Minibinder designs against an archaeal THUMP domain

The target is the THUMP domain of a probable tRNA sulfurtransferase from Thermococcus kodakarensis: REATEVLTRVFGIVSLSPAMEVDAELEKINKTALKLFRKKKRELNLEKPKFRVTARRITKEFPLKSPEIQAKVGEYILENEESEVNLHEYDIEVGVELMEGKAYIFVDK

The starting binder has 94 residues: SRELRRILRDAIKVIARFARRIFPEGGRFELTVLIAFPEPGERAPGGLPPIRIRINIKNASSVDDRAIEEFKNALRELMLSYGYAATVIHYVVN

In silico complex, binder last:
Amino acid sequence: REATEVLTRVFGIVSLSPAMEVDAELEKINKTALKLFRKKKRELNLEKPKFRVTARRITKEFPLKSPEIQAKVGEYILENEESEVNLHEYDIEVGVELMEGKAYIFVDK
Amino acid sequence: SRELRRILRDAIKVIARFARRIFPEGGRFELTVLIAFPEPGERAPGGLPPIRIRINIKNASSVDDRAIEEFKNALRELMLSYGYAATVIHYVVN
Repeated sequence: REATEVLTRVFGIVSLSPAMEVDAELEKINKTALKLFRKKKRELNLEKPKFRVTARRITKEFPLKSPEIQAKVGEYILENEESEVNLHEYDIEVGVELMEGKAYIFVDK
Repeated sequence: SRELRRILRDAIKVIARFARRIFPEGGRFELTVLIAFPEPGERAPGGLPPIRIRINIKNASSVDDRAIEEFKNALRELMLSYGYAATVIHYVVN
């Protein structure tokens, strides 16, 4: 993480994340996002963490566009885990990247 | 886990080693590397657990294709040293 910040100052934006790969299906994306969210929530030891969802379609075959994916995944997390959506001030960022019929789901900070 | 942290630390070093060569003009690029680990018991055809690496490059004015391929190979070699068979795919997005 510290090395990533140094690279970002020199080369532009650089990120490295462990992720889970699932088929690009909203139900699977939701379940996996919730699983990773719960794990991160436990690691942070927060009762009601603030979060946001960021989605990017690297290839464009998924039928929902990025804002809709963000809204649906966010709604699913809100319905299933004590949390609060905040786009600007958050403890957890849930990332979803879609490419070639797969979704890669990760959590950050 | 300790192994995950070591892999990520080593992967950052590989990124640092290749970044200037991949982006010779520098600029305001975004480089995202995602490492998807296998489910328990999951095996590639050669018998090793598979790891999937996705490299997303956005807003680069130019990229060095040879440097990208060498970077991907270095990541495959790194993962093999930890006992994983890696599949590495990159995307360049405007």

The site centers on an exposed target strand, Ile13 to Pro18, which pairs through its backbone with the binder's first strand. On one side, the binder's first helix covers target Leu16 and Pro18. On the other, the binder's sheet meets target Ile58, Met99, Tyr104 and Phe106, along with the charged Glu21, Arg56, Glu97 and Glu100. All structures and binding outcomes here are computed predictions, with no measurements behind them. Every edit is to the binder, and each design is built on the best design so far.

1. The edits are arginine 20 to valine, in the first helix, and glycine 27 to phenylalanine, in the following loop. Arg20 rests on target Phe11, while Gly27 grazes target Phe11 and Gly12. Against the starting design, predicted binding is a tie, and neither edit is kept. Phe27 reaches target Thr8 and Arg9, but the helix loses target Ala3, Leu7 and Phe11, so the gains and losses may cancel.

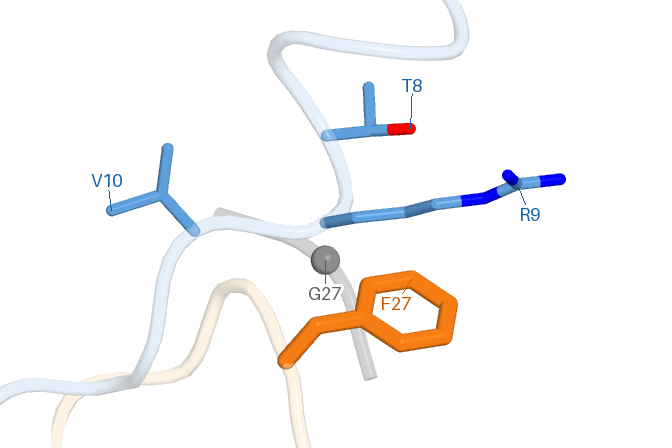
Glycine 27 to phenylalanine, with the old residue gray, the new one orange, and target Thr8, Arg9 and Val10 blue. Here and below, any dashes link polar atoms that lie close in one sampled model; the text goes by what most predictions agree on, which may be fewer bonds.

2. Here we change phenylalanine 37 to proline and lysine 58 to arginine. Phe37, in a loop, brushes target Pro18 and Ala19; Lys58, on the second strand, sits near the like-charged target Arg56. The predicted outcome is a gain, and both edits carry forward. Pro37 makes little contact, while binder Arg58 now lies against target Arg56. Arginines can stack despite their charge and proline can stiffen a loop, so either could contribute.

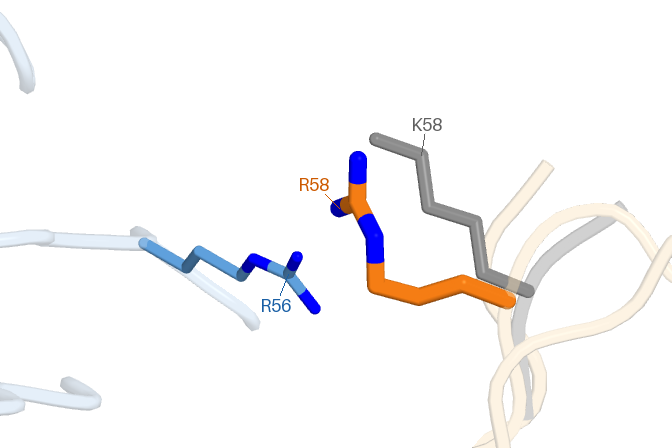
Lysine 58 to arginine, beside target Arg56.

3. Next come isoleucine 35 to valine and arginine 54 to valine. Ile35, on the first strand, touches target Leu16; Arg54, on the second, lies across target Met99 and Tyr104 and hydrogen-bonds to the latter. The pair neither helps nor hurts modelled binding and is set aside. Val35 keeps the strand pairing but loses Leu16, and Val54 keeps the packing without the hydrogen bond. A new salt bridge from binder Arg58 to target Glu97 may compensate.

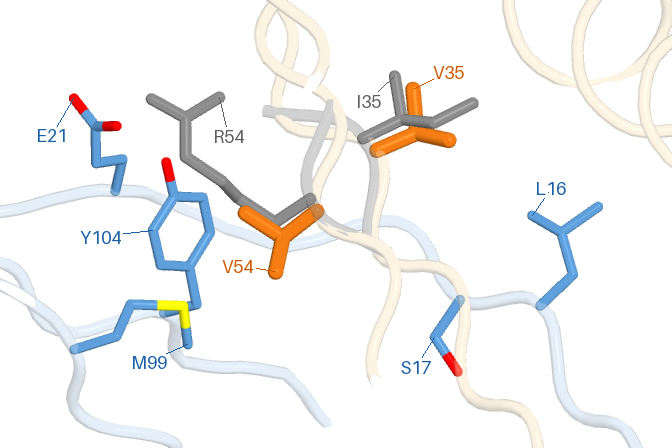
Isoleucine 35 to valine and arginine 54 to valine, with target Leu16, Met99 and Tyr104.

4. This design takes arginine 20 to aspartate and glutamate 30 to aspartate. Arg20 only skims target Val10, while Glu30, on the first strand, touches target Ile13 and pairs with target Arg56. As far as predicted binding goes, the edits are neutral, and they are dropped. Asp20 finds no lasting partner. Asp30 loses Ile13 but holds the salt bridge, suggesting that a shorter acid is enough here.

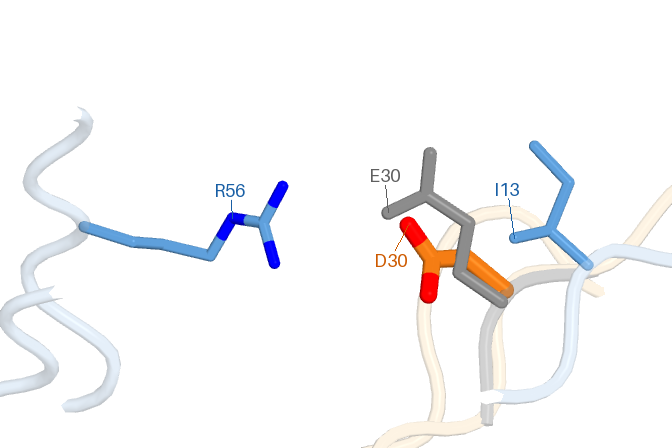
Glutamate 30 to aspartate, with target Ile13 and Arg56.

5. The edits are isoleucine 12 to alanine, isoleucine 35 to valine, arginine 52 to lysine and tyrosine 91 to arginine. Both isoleucines touch target Leu16, Ile12 from the helix. Arg52, on the second strand, pairs with target Glu21, and Tyr91, on the third, spans target Ile58, Thr59, Met99 and Glu100. Introduce these and you get a large decline in predicted binding. Lys52 keeps its salt bridge, but Arg91 retains only target Ile58 and Met99. Trimming both isoleucines thins the hydrophobic cover on Leu16, a plausible cause.

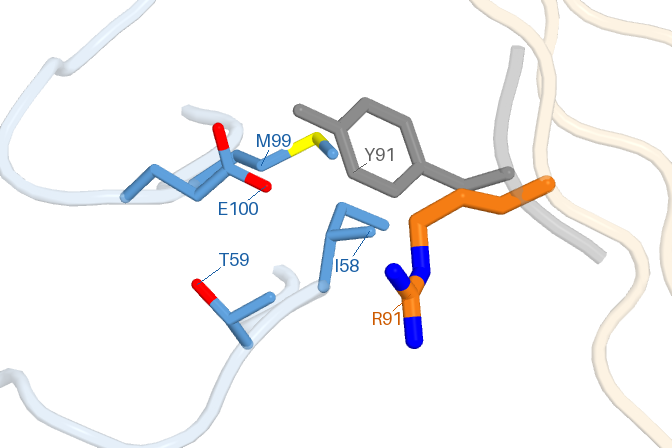
Tyrosine 91 to arginine, with target Ile58, Thr59, Met99 and Glu100.

6. Now we have isoleucine 15 to valine and leucine 31 to phenylalanine. Ile15 meets target Leu16 from the helix, and Leu31 meets target Val14 from the paired strand. With these in place, computed binding falls. Phe31 preserves the leucine's contacts, but Val15 hardly reaches the target. Looser packing on Leu16 may be responsible, though the bulky ring could also fit poorly.

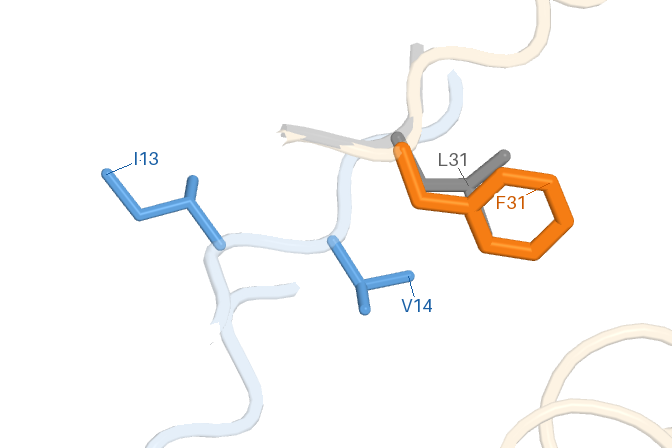
Leucine 31 to phenylalanine, with target Ile13 and Val14.

7. The sheet receives alanine 36 to valine and asparagine 56 to isoleucine. Ala36 touches target Tyr104; Asn56 touches target Ile58 and hydrogen-bonds to target Glu97. Against the best design so far, the predicted advantage goes to the variant, and both edits are kept. Val36 contacts target Ala19, Glu21 and Tyr104, Ile56 contacts target Ile58, Glu97 and Met99, and binder Arg58 forms a salt bridge with Glu97. The branched side chains probably fill this face better, while the acid still has a polar partner.

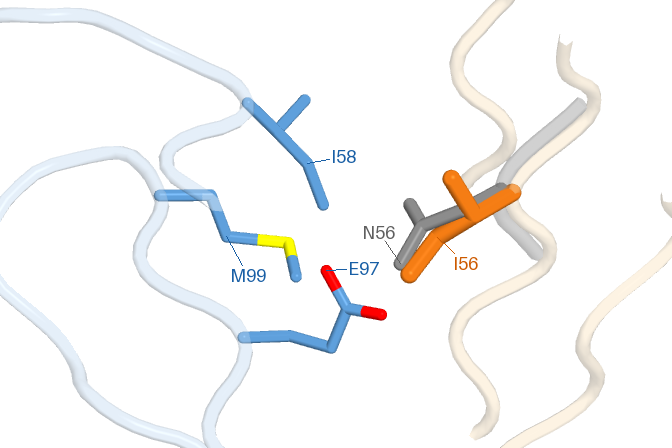
Asparagine 56 to isoleucine, with target Ile58, Glu97 and Met99.

8. This design combines phenylalanine 29 to tyrosine, isoleucine 35 to valine, arginine 52 to lysine and tyrosine 91 to arginine. Phe29, in the loop before the first strand, rests on target Gly12. Ile35 meets target Leu16, Arg52 target Glu21, and Tyr91 target Ile58, Met99 and Glu100. The predicted outcome is a wash, so nothing is kept. Tyr29 adds target Phe11 and Arg91 forms a salt bridge with Glu100, while Val35 loses Leu16. Three edits are shared with design 5, which casts suspicion on Ala12 there, although the backgrounds differ.

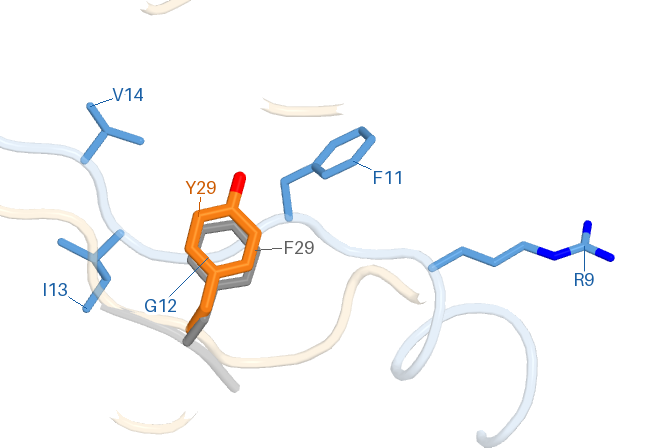
Phenylalanine 29 to tyrosine, with target Phe11, Gly12 and Ile13.

9. The edits are alanine 19 to valine, phenylalanine 23 to glutamate, phenylalanine 29 to leucine and isoleucine 35 to asparagine. Ala19 in the helix and Phe23 in the loop have no stable target contact; Phe29 and Ile35 touch target Gly12 and Leu16, respectively. The set badly hurts predicted binding. The binder cannot be placed reliably, so contacts offer no explanation. Swapping hydrophobic residues for polar ones at 23 and 35 might disturb the fold or the interface.

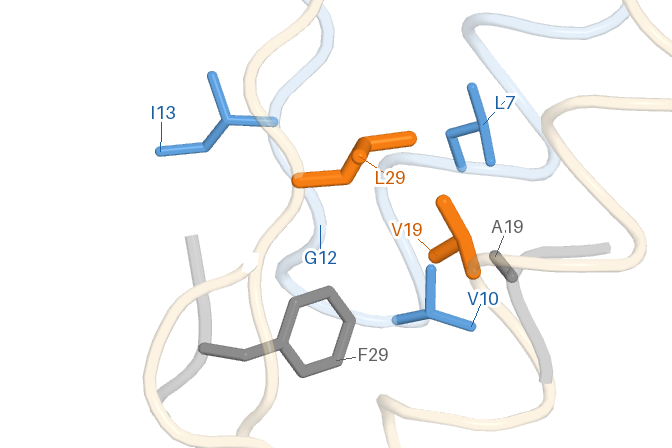
Phenylalanine 29 to leucine and alanine 19 to valine, with the old binder laid onto the new pose near target Leu7, Val10, Gly12 and Ile13.

10. Here we change phenylalanine 29 to tyrosine, arginine 52 to lysine, arginine 54 to valine and tyrosine 91 to arginine. On the target, Phe29 contacts Gly12, Arg52 contacts Glu21, Arg54 contacts Met99 and Tyr104, and Tyr91 contacts Ile58, Met99 and Glu100. For predicted binding the set is slightly beneficial, and all four edits carry forward. Lys52 takes over the hydrogen bond to Tyr104, Val54 stays against that ring, and Arg91 pairs with Glu100. Those polar contacts may help, as may retaining Ile35, which design 8 shortens.

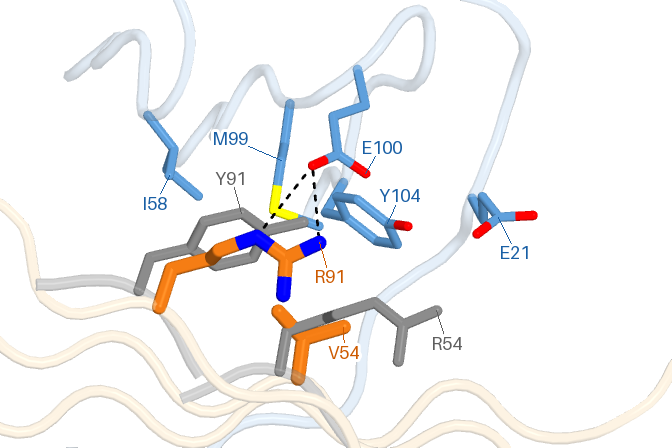
Tyrosine 91 to arginine and arginine 54 to valine, with target Ile58, Met99, Glu100 and Tyr104.

11. Next are alanine 11 to methionine, tyrosine 29 to valine, valine 33 to threonine and isoleucine 35 to glutamine. Tyr29 sits on target Gly12. Ala11 grazes target Leu16 from the helix, while Val33 and Ile35 press on it from the strand. Make these edits and you get a decline in modelled binding. Met11 reaches Leu16 and Val29 adds backbone hydrogen bonds, but Thr33 and Gln35 leave Leu16 and bond to the target backbone. Polar contacts seem a poor substitute for that hydrophobic packing.

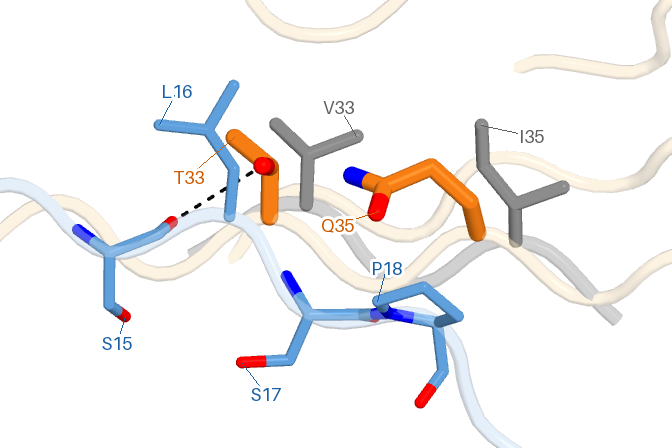
Isoleucine 35 to glutamine and valine 33 to threonine, along target Ser15 to Pro18.

12. This design pairs alanine 19 to glutamate with isoleucine 35 to valine. Ala19 has no regular partner, and Ile35 touches target Leu16. With both in place, predicted binding stays level, and neither is kept. Glu19 only skims target Phe11 and Val14. Val35 again gives up Leu16 but keeps its backbone bonds, and is perhaps tolerated because it remains nonpolar and well suited to a strand.

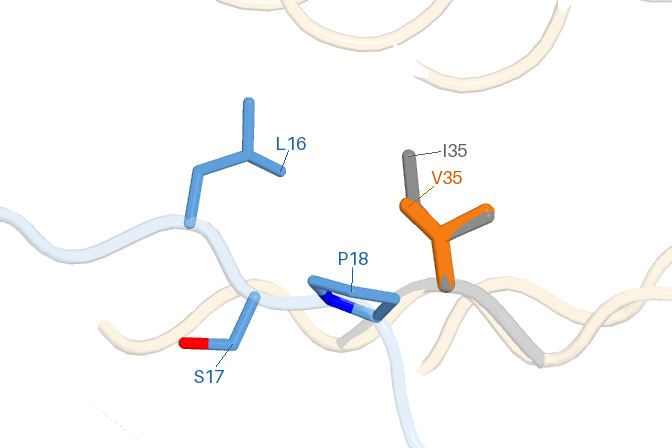
Isoleucine 35 to valine, with target Leu16, Ser17 and Pro18.

13. The edits are tyrosine 29 to methionine and isoleucine 35 to methionine, replacing residues that touch target Gly12 and Leu16, respectively. The predicted advantage goes to the best design so far. Met29 loses Gly12, and although Met35 still reaches Leu16, binder Ile15 leaves target Val14 and Leu16 and binder Leu8 leaves target Pro18. The flexible, unbranched side chains may seat the helix less favorably.

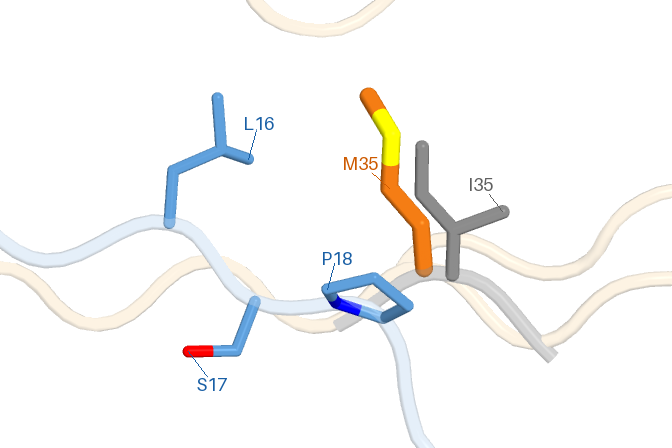
Isoleucine 35 to methionine, with target Leu16, Ser17 and Pro18.

14. The loop receives glutamate 25 to aspartate, glycine 27 to tryptophan, arginine 28 to tryptophan and tyrosine 29 to histidine. Glu25 and Gly27 brush the target's Arg9 to Gly12 loop, while Arg28 rests on target Val10 and Tyr29 on target Gly12. The computed outcome is a loss. Trp28 finds target Gly12 and His29 finds target Phe11, but Asp25 and Trp27 make no lasting contact. Binder Leu8 and Ile15 lose the same partners as in design 13, so a shifted helix is again plausible.

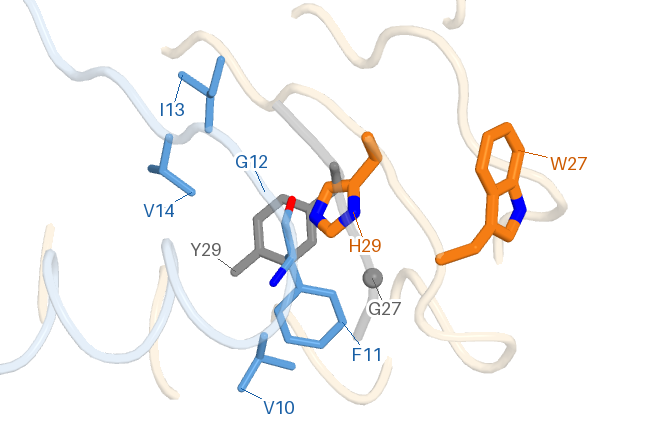
Tyrosine 29 to histidine and glycine 27 to tryptophan, along target Val10 to Val14.

15. Now we change tyrosine 29 to phenylalanine, valine 36 to alanine, isoleucine 56 to leucine and arginine 58 to lysine. Tyr29 touches target Gly12, Val36 target Ala19 and Tyr104, Ile56 target Ile58 and Glu97, and Arg58 target Arg56 and Glu97. The combination greatly hurts predicted binding. Phe29, Leu56 and Lys58 keep those partners, but Ala36 loses Tyr104, and binder Glu30 loses its salt bridge to target Arg56. Both losses could matter, though no single edit can be blamed.

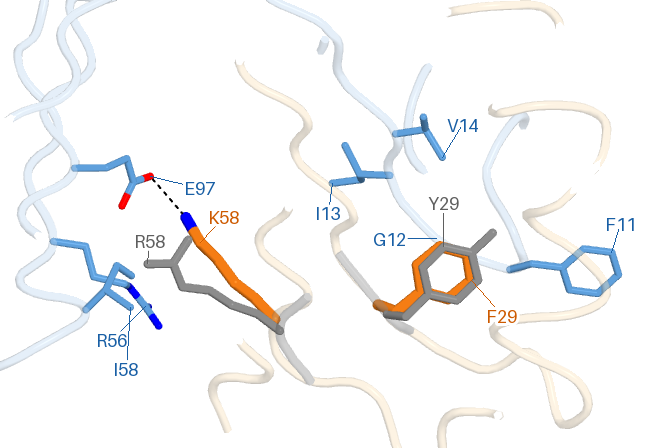
Tyrosine 29 to phenylalanine and arginine 58 to lysine, with target Phe11, Gly12, Arg56 and Glu97.

16. The edits are isoleucine 12 to leucine, glutamate 30 to tryptophan, valine 33 to phenylalanine and valine 54 to tyrosine. Ile12 and Val33 touch target Leu16, Glu30 pairs with target Arg56, and Val54 meets target Tyr104. For predicted binding, the set is strongly detrimental. No trustworthy arrangement of the complex emerges, so new contacts cannot be read. The added rings may crowd the interface, and tryptophan cannot supply the salt bridge.

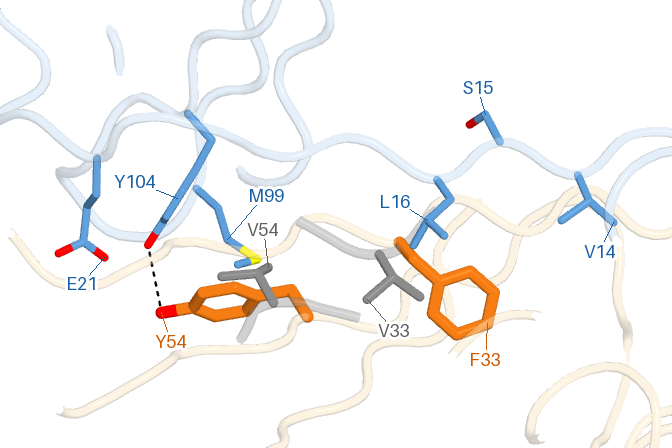
Valine 33 to phenylalanine and valine 54 to tyrosine, with target Val14, Leu16, Met99 and Tyr104.

The best overall is design 10, which also carries the edits of designs 2 and 7: SRELRRILRDAIKVIARFARRIFPEGGRYELTVLIVPPEPGERAPGGLPPIKIVIIIRNASSVDDRAIEEFKNALRELMLSYGYAATVIHRVVN

It differs from the start at Tyr29, Val36, Pro37, Lys52, Val54, Ile56, Arg58 and Arg91. Its interface is modelled with confidence, and its predicted binding is far better than that of the start.

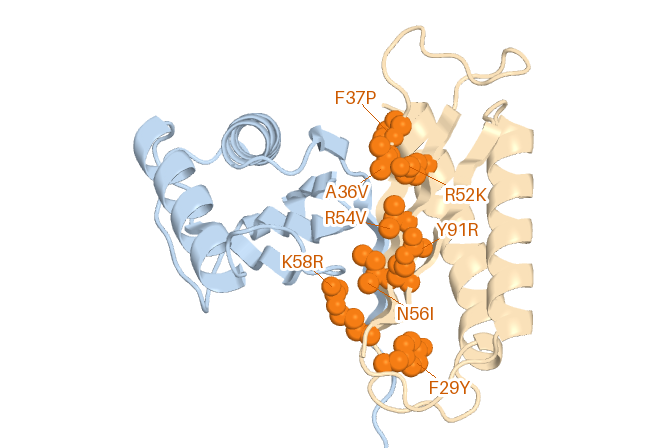
The whole final complex, with the target pale blue, the binder pale orange, and side chains that differ from the start as orange spheres.

The predictions favor a binder whose residues 29, 31, 33 and 35 pair with the target backbone from Ile13 to Ala19, with an aromatic residue at 29. Around target Leu16 they favor branched hydrophobic side chains, supplied by binder Leu8, Ile12, Ile15, Val33 and Ile35, with valine tolerated at 35. On the other face, they favor binder Leu34, Val36 and Ile56 against the patch around target Tyr104 and Ile58, while 54 accepts valine or arginine. The preferred charges are an acid at binder 30 for target Arg56, and bases at 52, 58 and 91 for target Glu21, Glu97 and Glu100, respectively.

The predictions disfavor designs that shrink binder 12, 15 or 36, put polar residues at 33 or 35, place methionine at both 29 and 35, or add large rings at 28, 30, 31 or 33. Because every design changes several residues together, these preferences are inferred from combinations.